Fitting a helical minibinder to a glycosyl hydrolase surface

How can a small helical protein cover a surface that mixes oily side chains with charges and exposed backbone? The target, a glycosyl hydrolase family 32 N-terminal domain-containing protein from Bacilli, poses this problem where strands bearing phenylalanine and isoleucine meet polar residues and proline-containing loops. A partner has to match the nonpolar shapes while compensating any polar group that it takes out of water.

The target sequence, which may be one domain of the protein: MEWSREKRYRRIEDVSSEELNALEKQVQESPYRQTFHIQPKTGLLNDPNGFSFYNGKFHLFYQWFPLGPVHGLKYWYHVSSKDLVYWEDEGIGLKPDTKFDSHGVFSGSGFAHDEKLFLFYTGNTRTQQWERIPYQCIAMMDKEGDIEKTEQPFISGSP

The starting binder, 63 residues long: SILAEFLRFIENFTPEQREEFLKFILKDPEIAEVFYEFFKEENPDITYEEFIEMLKKMLEEAQ

The predicted pose of the binder on its target:
Amino acid sequence: MEWSREKRYRRIEDVSSEELNALEKQVQESPYRQTFHIQPKTGLLNDPNGFSFYNGKFHLFYQWFPLGPVHGLKYWYHVSSKDLVYWEDEGIGLKPDTKFDSHGVFSGSGFAHDEKLFLFYTGNTRTQQWERIPYQCIAMMDKEGDIEKTEQPFISGSP
Amino acid sequence: SILAEFLRFIENFTPEQREEFLKFILKDPEIAEVFYEFFKEENPDITYEEFIEMLKKMLEEAQ
Repeated sequence: MEWSREKRYRRIEDVSSEELNALEKQVQESPYRQTFHIQPKTGLLNDPNGFSFYNGKFHLFYQWFPLGPVHGLKYWYHVSSKDLVYWEDEGIGLKPDTKFDSHGVFSGSGFAHDEKLFLFYTGNTRTQQWERIPYQCIAMMDKEGDIEKTEQPFISGSP
Repeated sequence: SILAEFLRFIENFTPEQREEFLKFILKDPEIAEVFYEFFKEENPDITYEEFIEMLKKMLEEAQ
């Protein structure tokens, strides 16, 4: 498959079931599949971030490129553990779904406070000339695992 | 720690970013409480009310 910039930055939600099934088959047949304890159905996990303790569990979020083995539109994939040894697959964590993170959800931190896990992350966007415009953003996860983002970033740009 | 890095992060804001940040914090009490916990680590005797009043004064001086 040829990986144009447009293909690399597609949202997983916009890709046909036929293409997703083909990608899943490629992952299932890959010799590298057996090197990971937790793997999403498609795509590849990258660096972990967002480490925190919340609601009786340790939480970790991997940077995730859902549509292929190449870099592209970045999500966070969520895993949790009670003991830091055995990890549970929680599914998609953060999605690039606002105007402040349209071109990816980048690295961040987690902070548990009261009833919520606060997730601080960099939202990436691109101008028409493909110039990067970052935003510093907050999302909040509740005890049921539902994630909500603030309406605005707390900082435009990078510090 | 993550908290200490976050506080150093805030210190590097431009004046425009600082104003944007202060307006963001003061808008939502739940968010303000999170940042109060970060600030209290370096300033353990400050109350939440004192923290909010400090932020309001900083915003007035920046405008």

All structures and effects on binding described here are computed rather than measured, and they may be mistaken. Each step mutates the reference, meaning the best design so far, and its mutations carry forward only if the variant ranks better. Residues numbered above 100 belong to the target, and all others named belong to the binder.

Step 1. F21->L and E30->K are made together. F21, in helix 2, rests against target F154, while E30, in helix 3, touches F118 and forms a salt bridge with K116. The variant ranks worse, and its position on the target is uncertain. Repulsion between the new lysine and K116 is a plausible cost, but it cannot be separated from the loss of the ring.

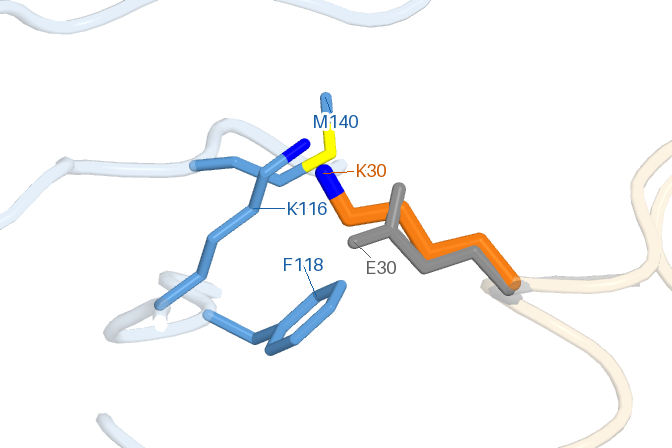
E30->K is overlaid on the reference pose near target K116, F118 and M140, with the old side chain gray, the new one orange and target residues blue. Each close-up shows one of several predicted models, with close polar atoms joined by dashes; the text counts only contacts that most of the models share.

Step 2. F24->L replaces a helix 2 ring that lies against target I138, T150, P153 and F154. This design underperforms by a wide margin in silico, with no reliable placement. Leucine is also hydrophobic, but it probably cannot reproduce the broad, flat face that spans these strand and loop residues.

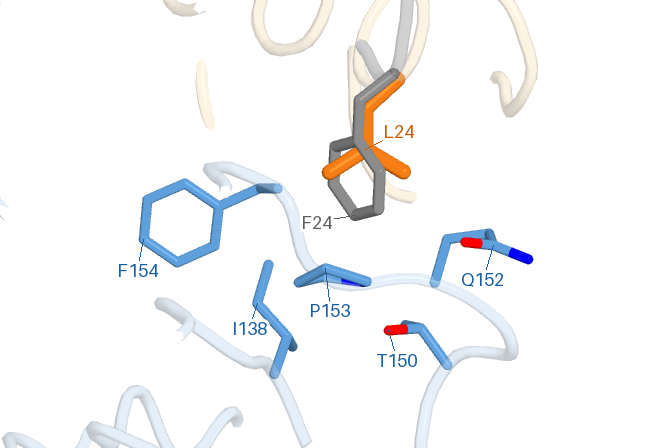
F24->L is overlaid on the reference pose among target I138, T150, Q152, P153 and F154.

Step 3. K27->R alters a helix 2 residue with no lasting target contact, and E30->L replaces the glutamate that meets K116 and F118. The ranking is essentially unchanged, so neither is kept. R27 also stays free of the target, while L30 touches both partners without the salt bridge. The ion pair appears dispensable, perhaps because nonpolar contact compensates.

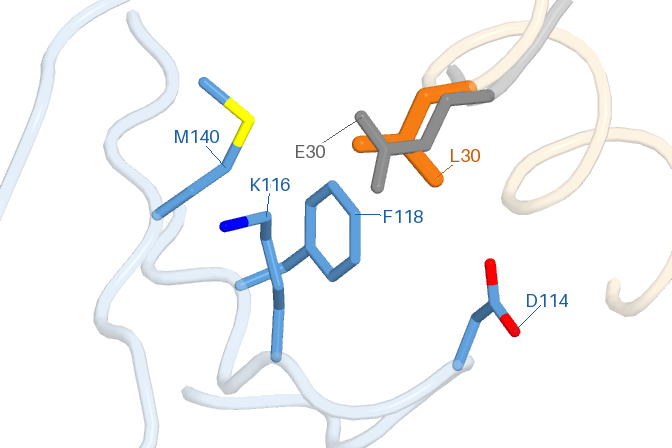
E30->L is shown with target D114, K116, F118 and M140.

Step 4. F13->Y adds a hydroxyl to the binder loop residue that contacts target I155 and P159. The result ranks worse. No dependable model of the complex emerges, but the longer, more polar tip may fit poorly beside these nonpolar side chains.

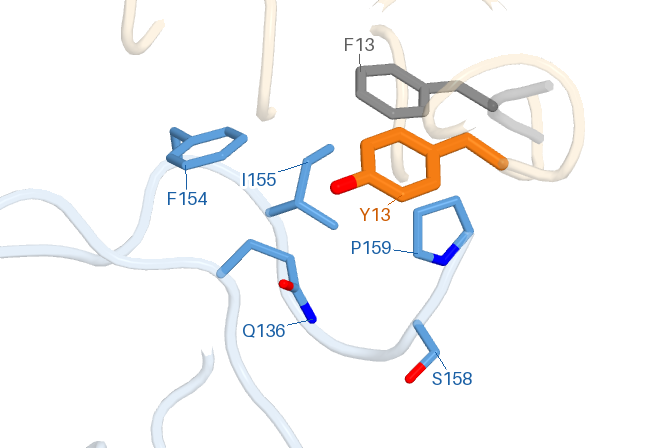
F13->Y is overlaid on the reference pose near target Q136, F154, I155, S158 and P159.

Step 5. I31->T changes a helix 3 residue lying against target F118 and I138. The variant ranks far worse and cannot be placed with confidence. Threonine keeps the branched shape but is shorter and carries a hydroxyl, which probably gives up water here without gaining a hydrogen-bond partner.

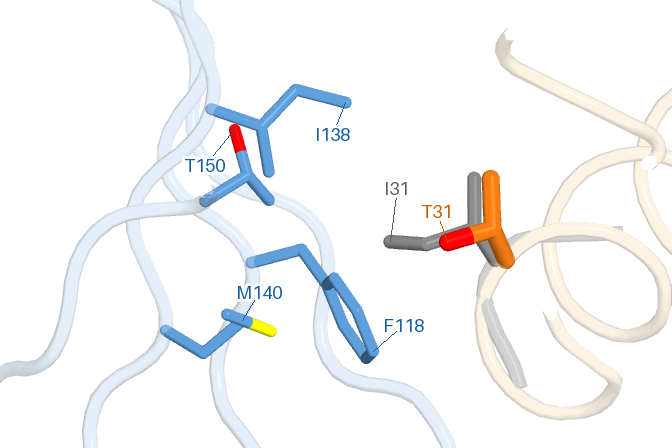
I31->T is overlaid on the reference pose beside target F118, I138, M140 and T150.

Step 6. E20->K reverses a charge in helix 2, where the glutamate touches target I155 and hydrogen-bonds to both the backbone and side chain of S156. In silico the mutant underperforms, and its binding geometry is unresolved. Lysine cannot accept hydrogen bonds as a carboxylate does, which likely undoes the link to S156.

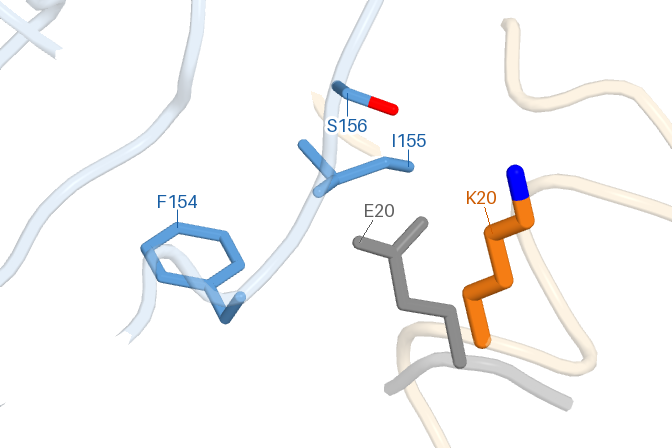
E20->K is shown with target F154, I155 and S156.

Step 7. F9->M is paired with E37->A. F9, in helix 1, contacts target Q136, F154 and P159, and E37, in helix 3, leans on H113. The pair outperforms the starting design in silico and becomes the reference. M9 retains F154 and P159, and A37 meets F111. Elsewhere, binder I2 reaches S109 and F21 reaches I155. A flexible methionine and a small alanine may let the helices settle more closely, though neither can be credited alone.

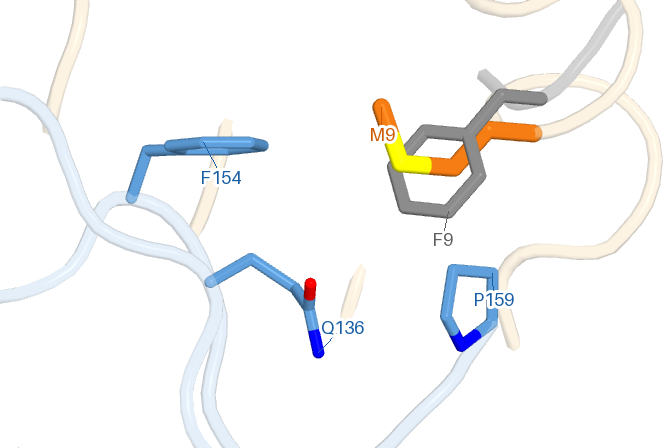
F9->M is shown with target Q136, F154 and P159.

Step 8. E20->F replaces the glutamate that touches target I155 and hydrogen-bonds to S156, while E33->D shortens a helix 3 residue that only grazes H113. The combination ranks far worse, leaving no trustworthy view of its contacts. Phenylalanine, like lysine, lacks the carboxylate's hydrogen-bonding oxygens, a likely cause, although D33 may contribute.

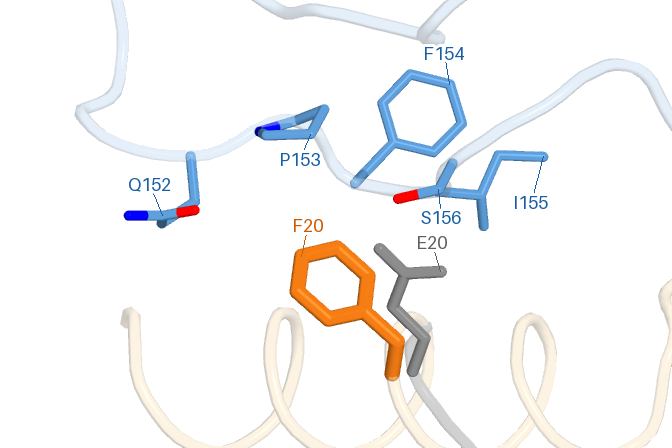
E20->F is overlaid on the reference pose near target Q152, P153, F154, I155 and S156.

Step 9. F24->V puts a small branched residue in place of the ring against target I138, T150, P153 and F154. It ranks worse than the reference. The pose is uncertain, but valine presumably cannot cover the same spread of surface.

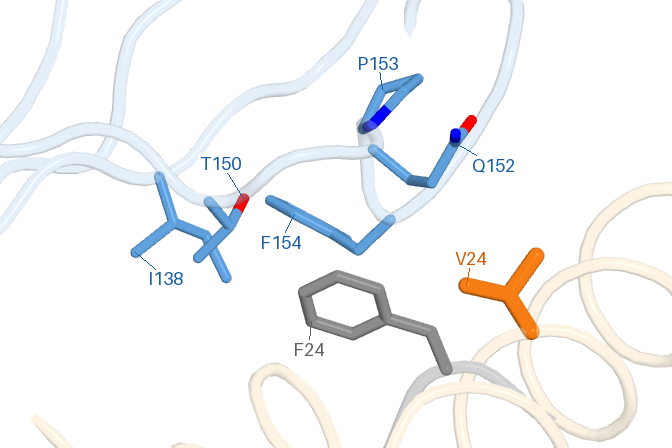
F24->V is shown among target I138, T150, Q152, P153 and F154.

Step 10. F24->L returns, now in the presence of M9 and A37, with the original ring touching the same target residues. Once more the design ranks far worse and has no settled placement. Leucine fares worse than the smaller valine, so shape probably matters as well as lost volume.

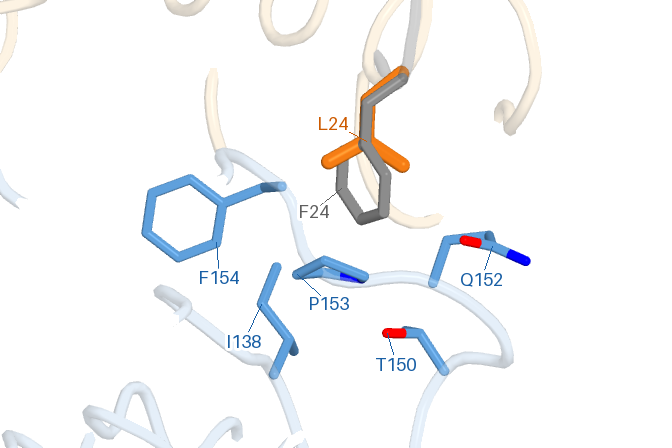
F24->L is overlaid on the current reference pose among target I138, T150, Q152, P153 and F154.

Step 11. I31->L and F38->L both alter helix 3, where I31 contacts target F118 and I138, and F38 contacts F111 and F120. The variant ranks about level with the reference and is set aside. L31 touches T150 instead of the former partners, while L38 keeps both target rings. Both positions seem to tolerate another hydrophobic residue, although opposing effects could be cancelling.

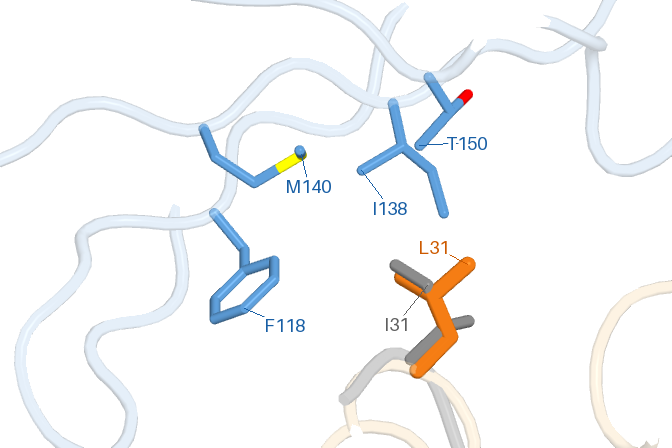
I31->L is shown with target F118, I138, M140 and T150.

Step 12. V34->Y enlarges a helix 3 residue that sits among target F111, H113 and F118. The design underperforms heavily in silico, and no clear arrangement of the complex is found. A space that suits valine is probably too tight for a phenol ring.

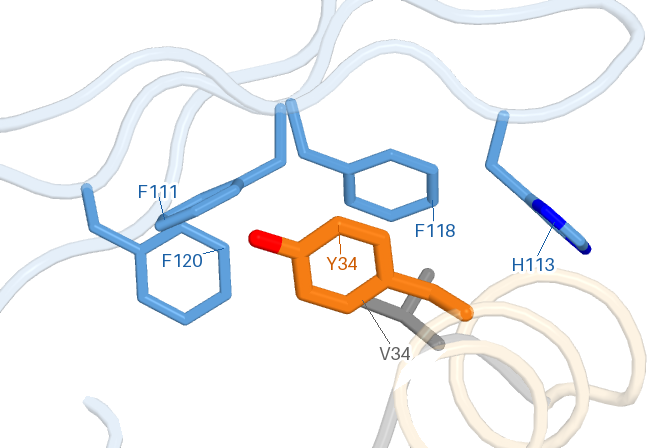
V34->Y is overlaid on the reference pose among target F111, H113, F118 and F120.

Step 13. F35->M exchanges the helix 3 ring that meets target F120 and I138 for a flexible thioether chain. It ranks far worse, and its contacts cannot be assigned reliably. The rigid aromatic face may supply a fit that hydrophobic character alone does not.

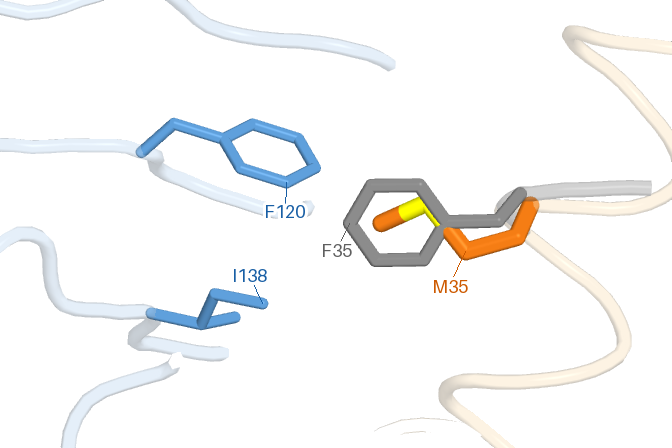
F35->M is shown with target F120 and I138.

Step 14. F38->I replaces the helix 3 ring lying against target F111 and F120. The variant ranks far better and becomes the reference, retaining M9 and A37. I38 keeps both partners. Binder E5 gains a hydrogen bond to S109, F24 reaches Q152 and A37 reaches H113, while F35 loses I138. These scattered changes suggest that a compact side chain lets the whole binder sit more favorably.

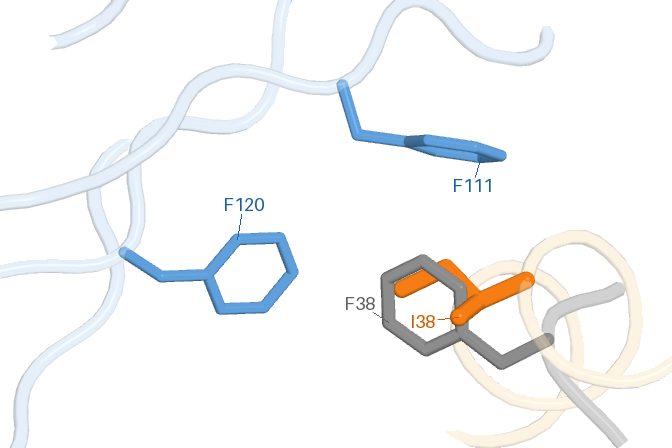
F38->I is shown with target F111 and F120.

Step 15. N12->M changes a helix 1 residue beside target P159, and F24->E changes the ring that now spans I138, T150, Q152, P153 and F154. Together they rank far worse. M12 still touches P159 and binder V34 gains F120, but E24 keeps only F154. Lost packing and a charge on a largely nonpolar patch are the likely causes, in line with the other F24 mutations, though M12 is not tested alone.

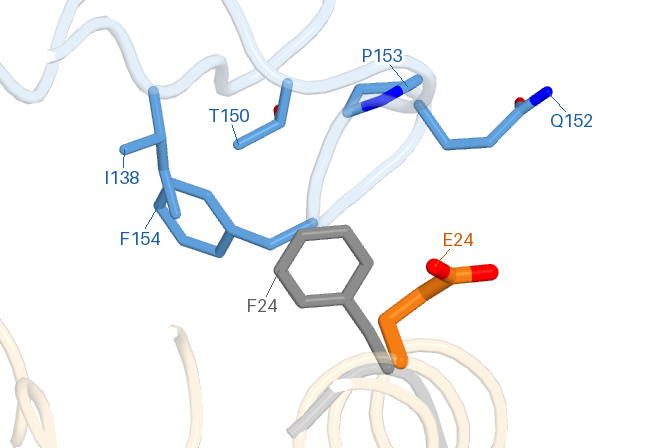
F24->E is shown among target I138, T150, Q152, P153 and F154.

Step 16. F13->L makes the loop residue against target I155 and P159 aliphatic. It outperforms the reference in silico and is carried forward. L13 holds the same partners, while binder M9 gains Q136 and I155, and E20 gains F154. Taken with the tyrosine result, this suggests that a smaller nonpolar residue leaves room for its neighbors to approach.

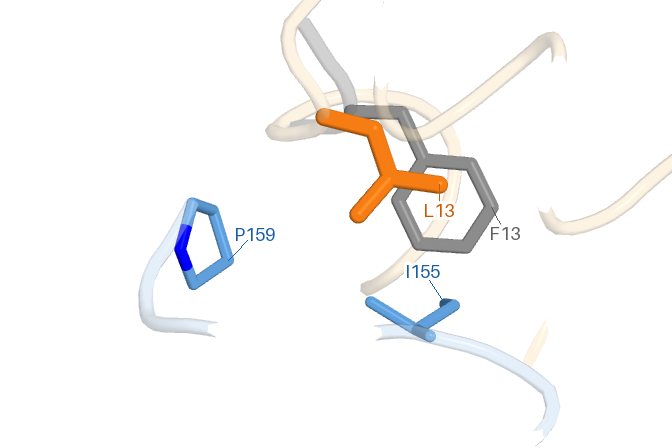
F13->L is shown with target I155 and P159.

Step 17. F21->M replaces the ring against target F154 and I155, and E30->Q neutralizes the residue that pairs with K116 and touches F118. The ranking hardly moves, and the reference stands. M21 keeps I155 and Q30 keeps F118. Binder F35 gains F154, whereas F6 and E20 lose it, and Q17 loses I155. The salt bridge again looks optional, but the contacts do not explain why these losses cost so little.

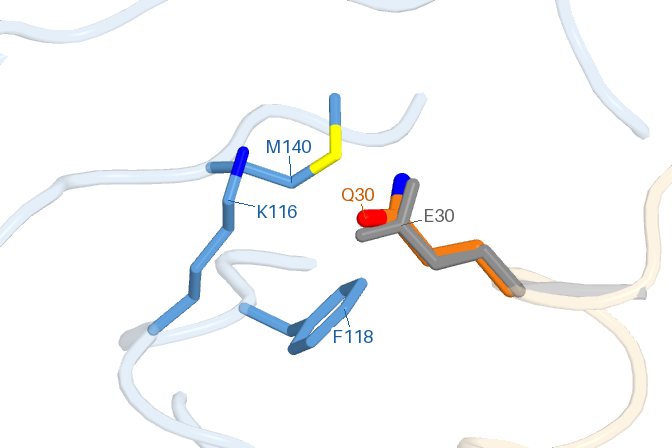
E30->Q is shown with target K116, F118 and M140.

Step 18. I38->Q places an amide where isoleucine meets target F111 and F120. The mutant falls far behind the reference in silico and lacks a well-defined pose. The two rings probably offer too little to repay the removal of water from a polar group.

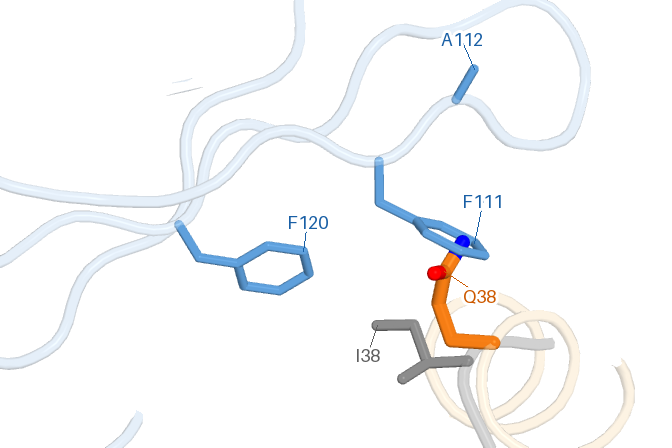
I38->Q is overlaid on the reference pose near target F111, A112 and F120.

Step 19. Y36->H alters a helix 3 residue that makes no persistent contact with the target. The design ranks about the same and is not adopted. H36 likewise stays off the interface, which probably accounts for the tolerance. Binder M9 loses Q136 and N12 loses P159 without evident cost.

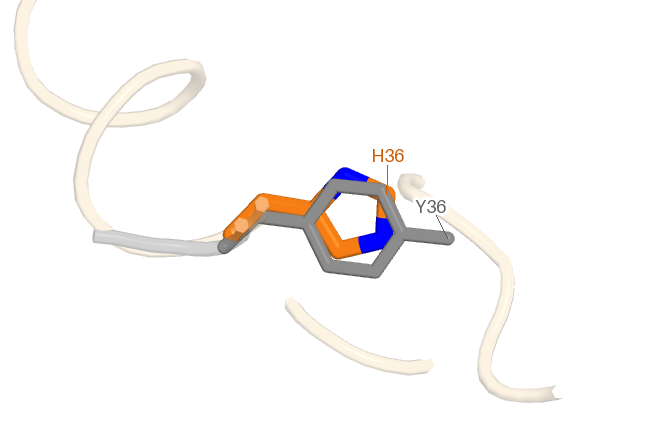
Y36->H is shown with no target residue near enough to be drawn.

The best design overall is the reference from step 16, which carries F9->M, F13->L, E37->A and F38->I. It ranks far better than the start, and its interface is predicted with confidence.

Its sequence: SILAEFLRMIENLTPEQREEFLKFILKDPEIAEVFYAIFKEENPDITYEEFIEMLKKMLEEAQ

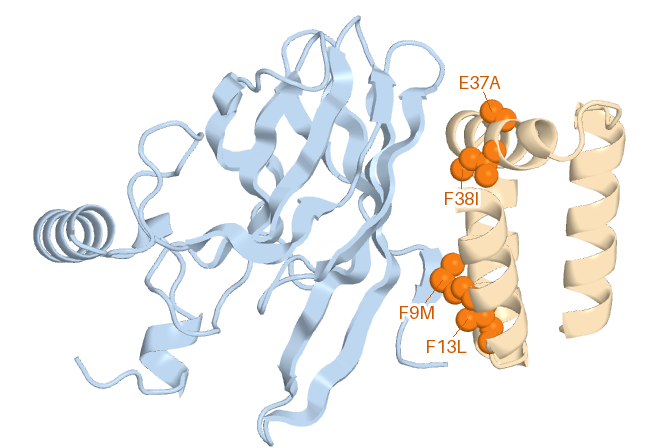
The final complex is shown with the target pale blue, the binder pale orange and the side chains that differ from the start as orange spheres.

The predictions favor a hydrophobic binder face whose side chains are sized for each site. Phenylalanine is preferred at position 24, spanning target I138, T150 and Q152 to F154, and at 35, against F120. Compact aliphatic residues are preferred elsewhere: isoleucine at 38 against F111 and F120, valine at 34 among the target's rings, and leucine at 13 beside I155 and P159. Methionine at 9 and alanine at 37 are favored as a pair, and binder I2, F6 and F21 complete the modelled nonpolar face. Position 31 appears best kept hydrophobic, although it is not among the final contacts.

Among polar contacts, the predictions favor glutamate at 20 for its hydrogen bonds to target S156. Binder Q17 bonds to the backbone of S156 and S158, and E5 to S109, though neither is tested by mutation. The salt bridge from E30 to K116 seems optional, and positions 27 and 36 accept the changes tried. For predicted binding, the changes to avoid are polar groups at 13, 24, 31 or 38, a bulky ring at 34, loss of the rings at 24 or 35, loss of the carboxylate at 20 and, less certainly, a positive charge facing target K116.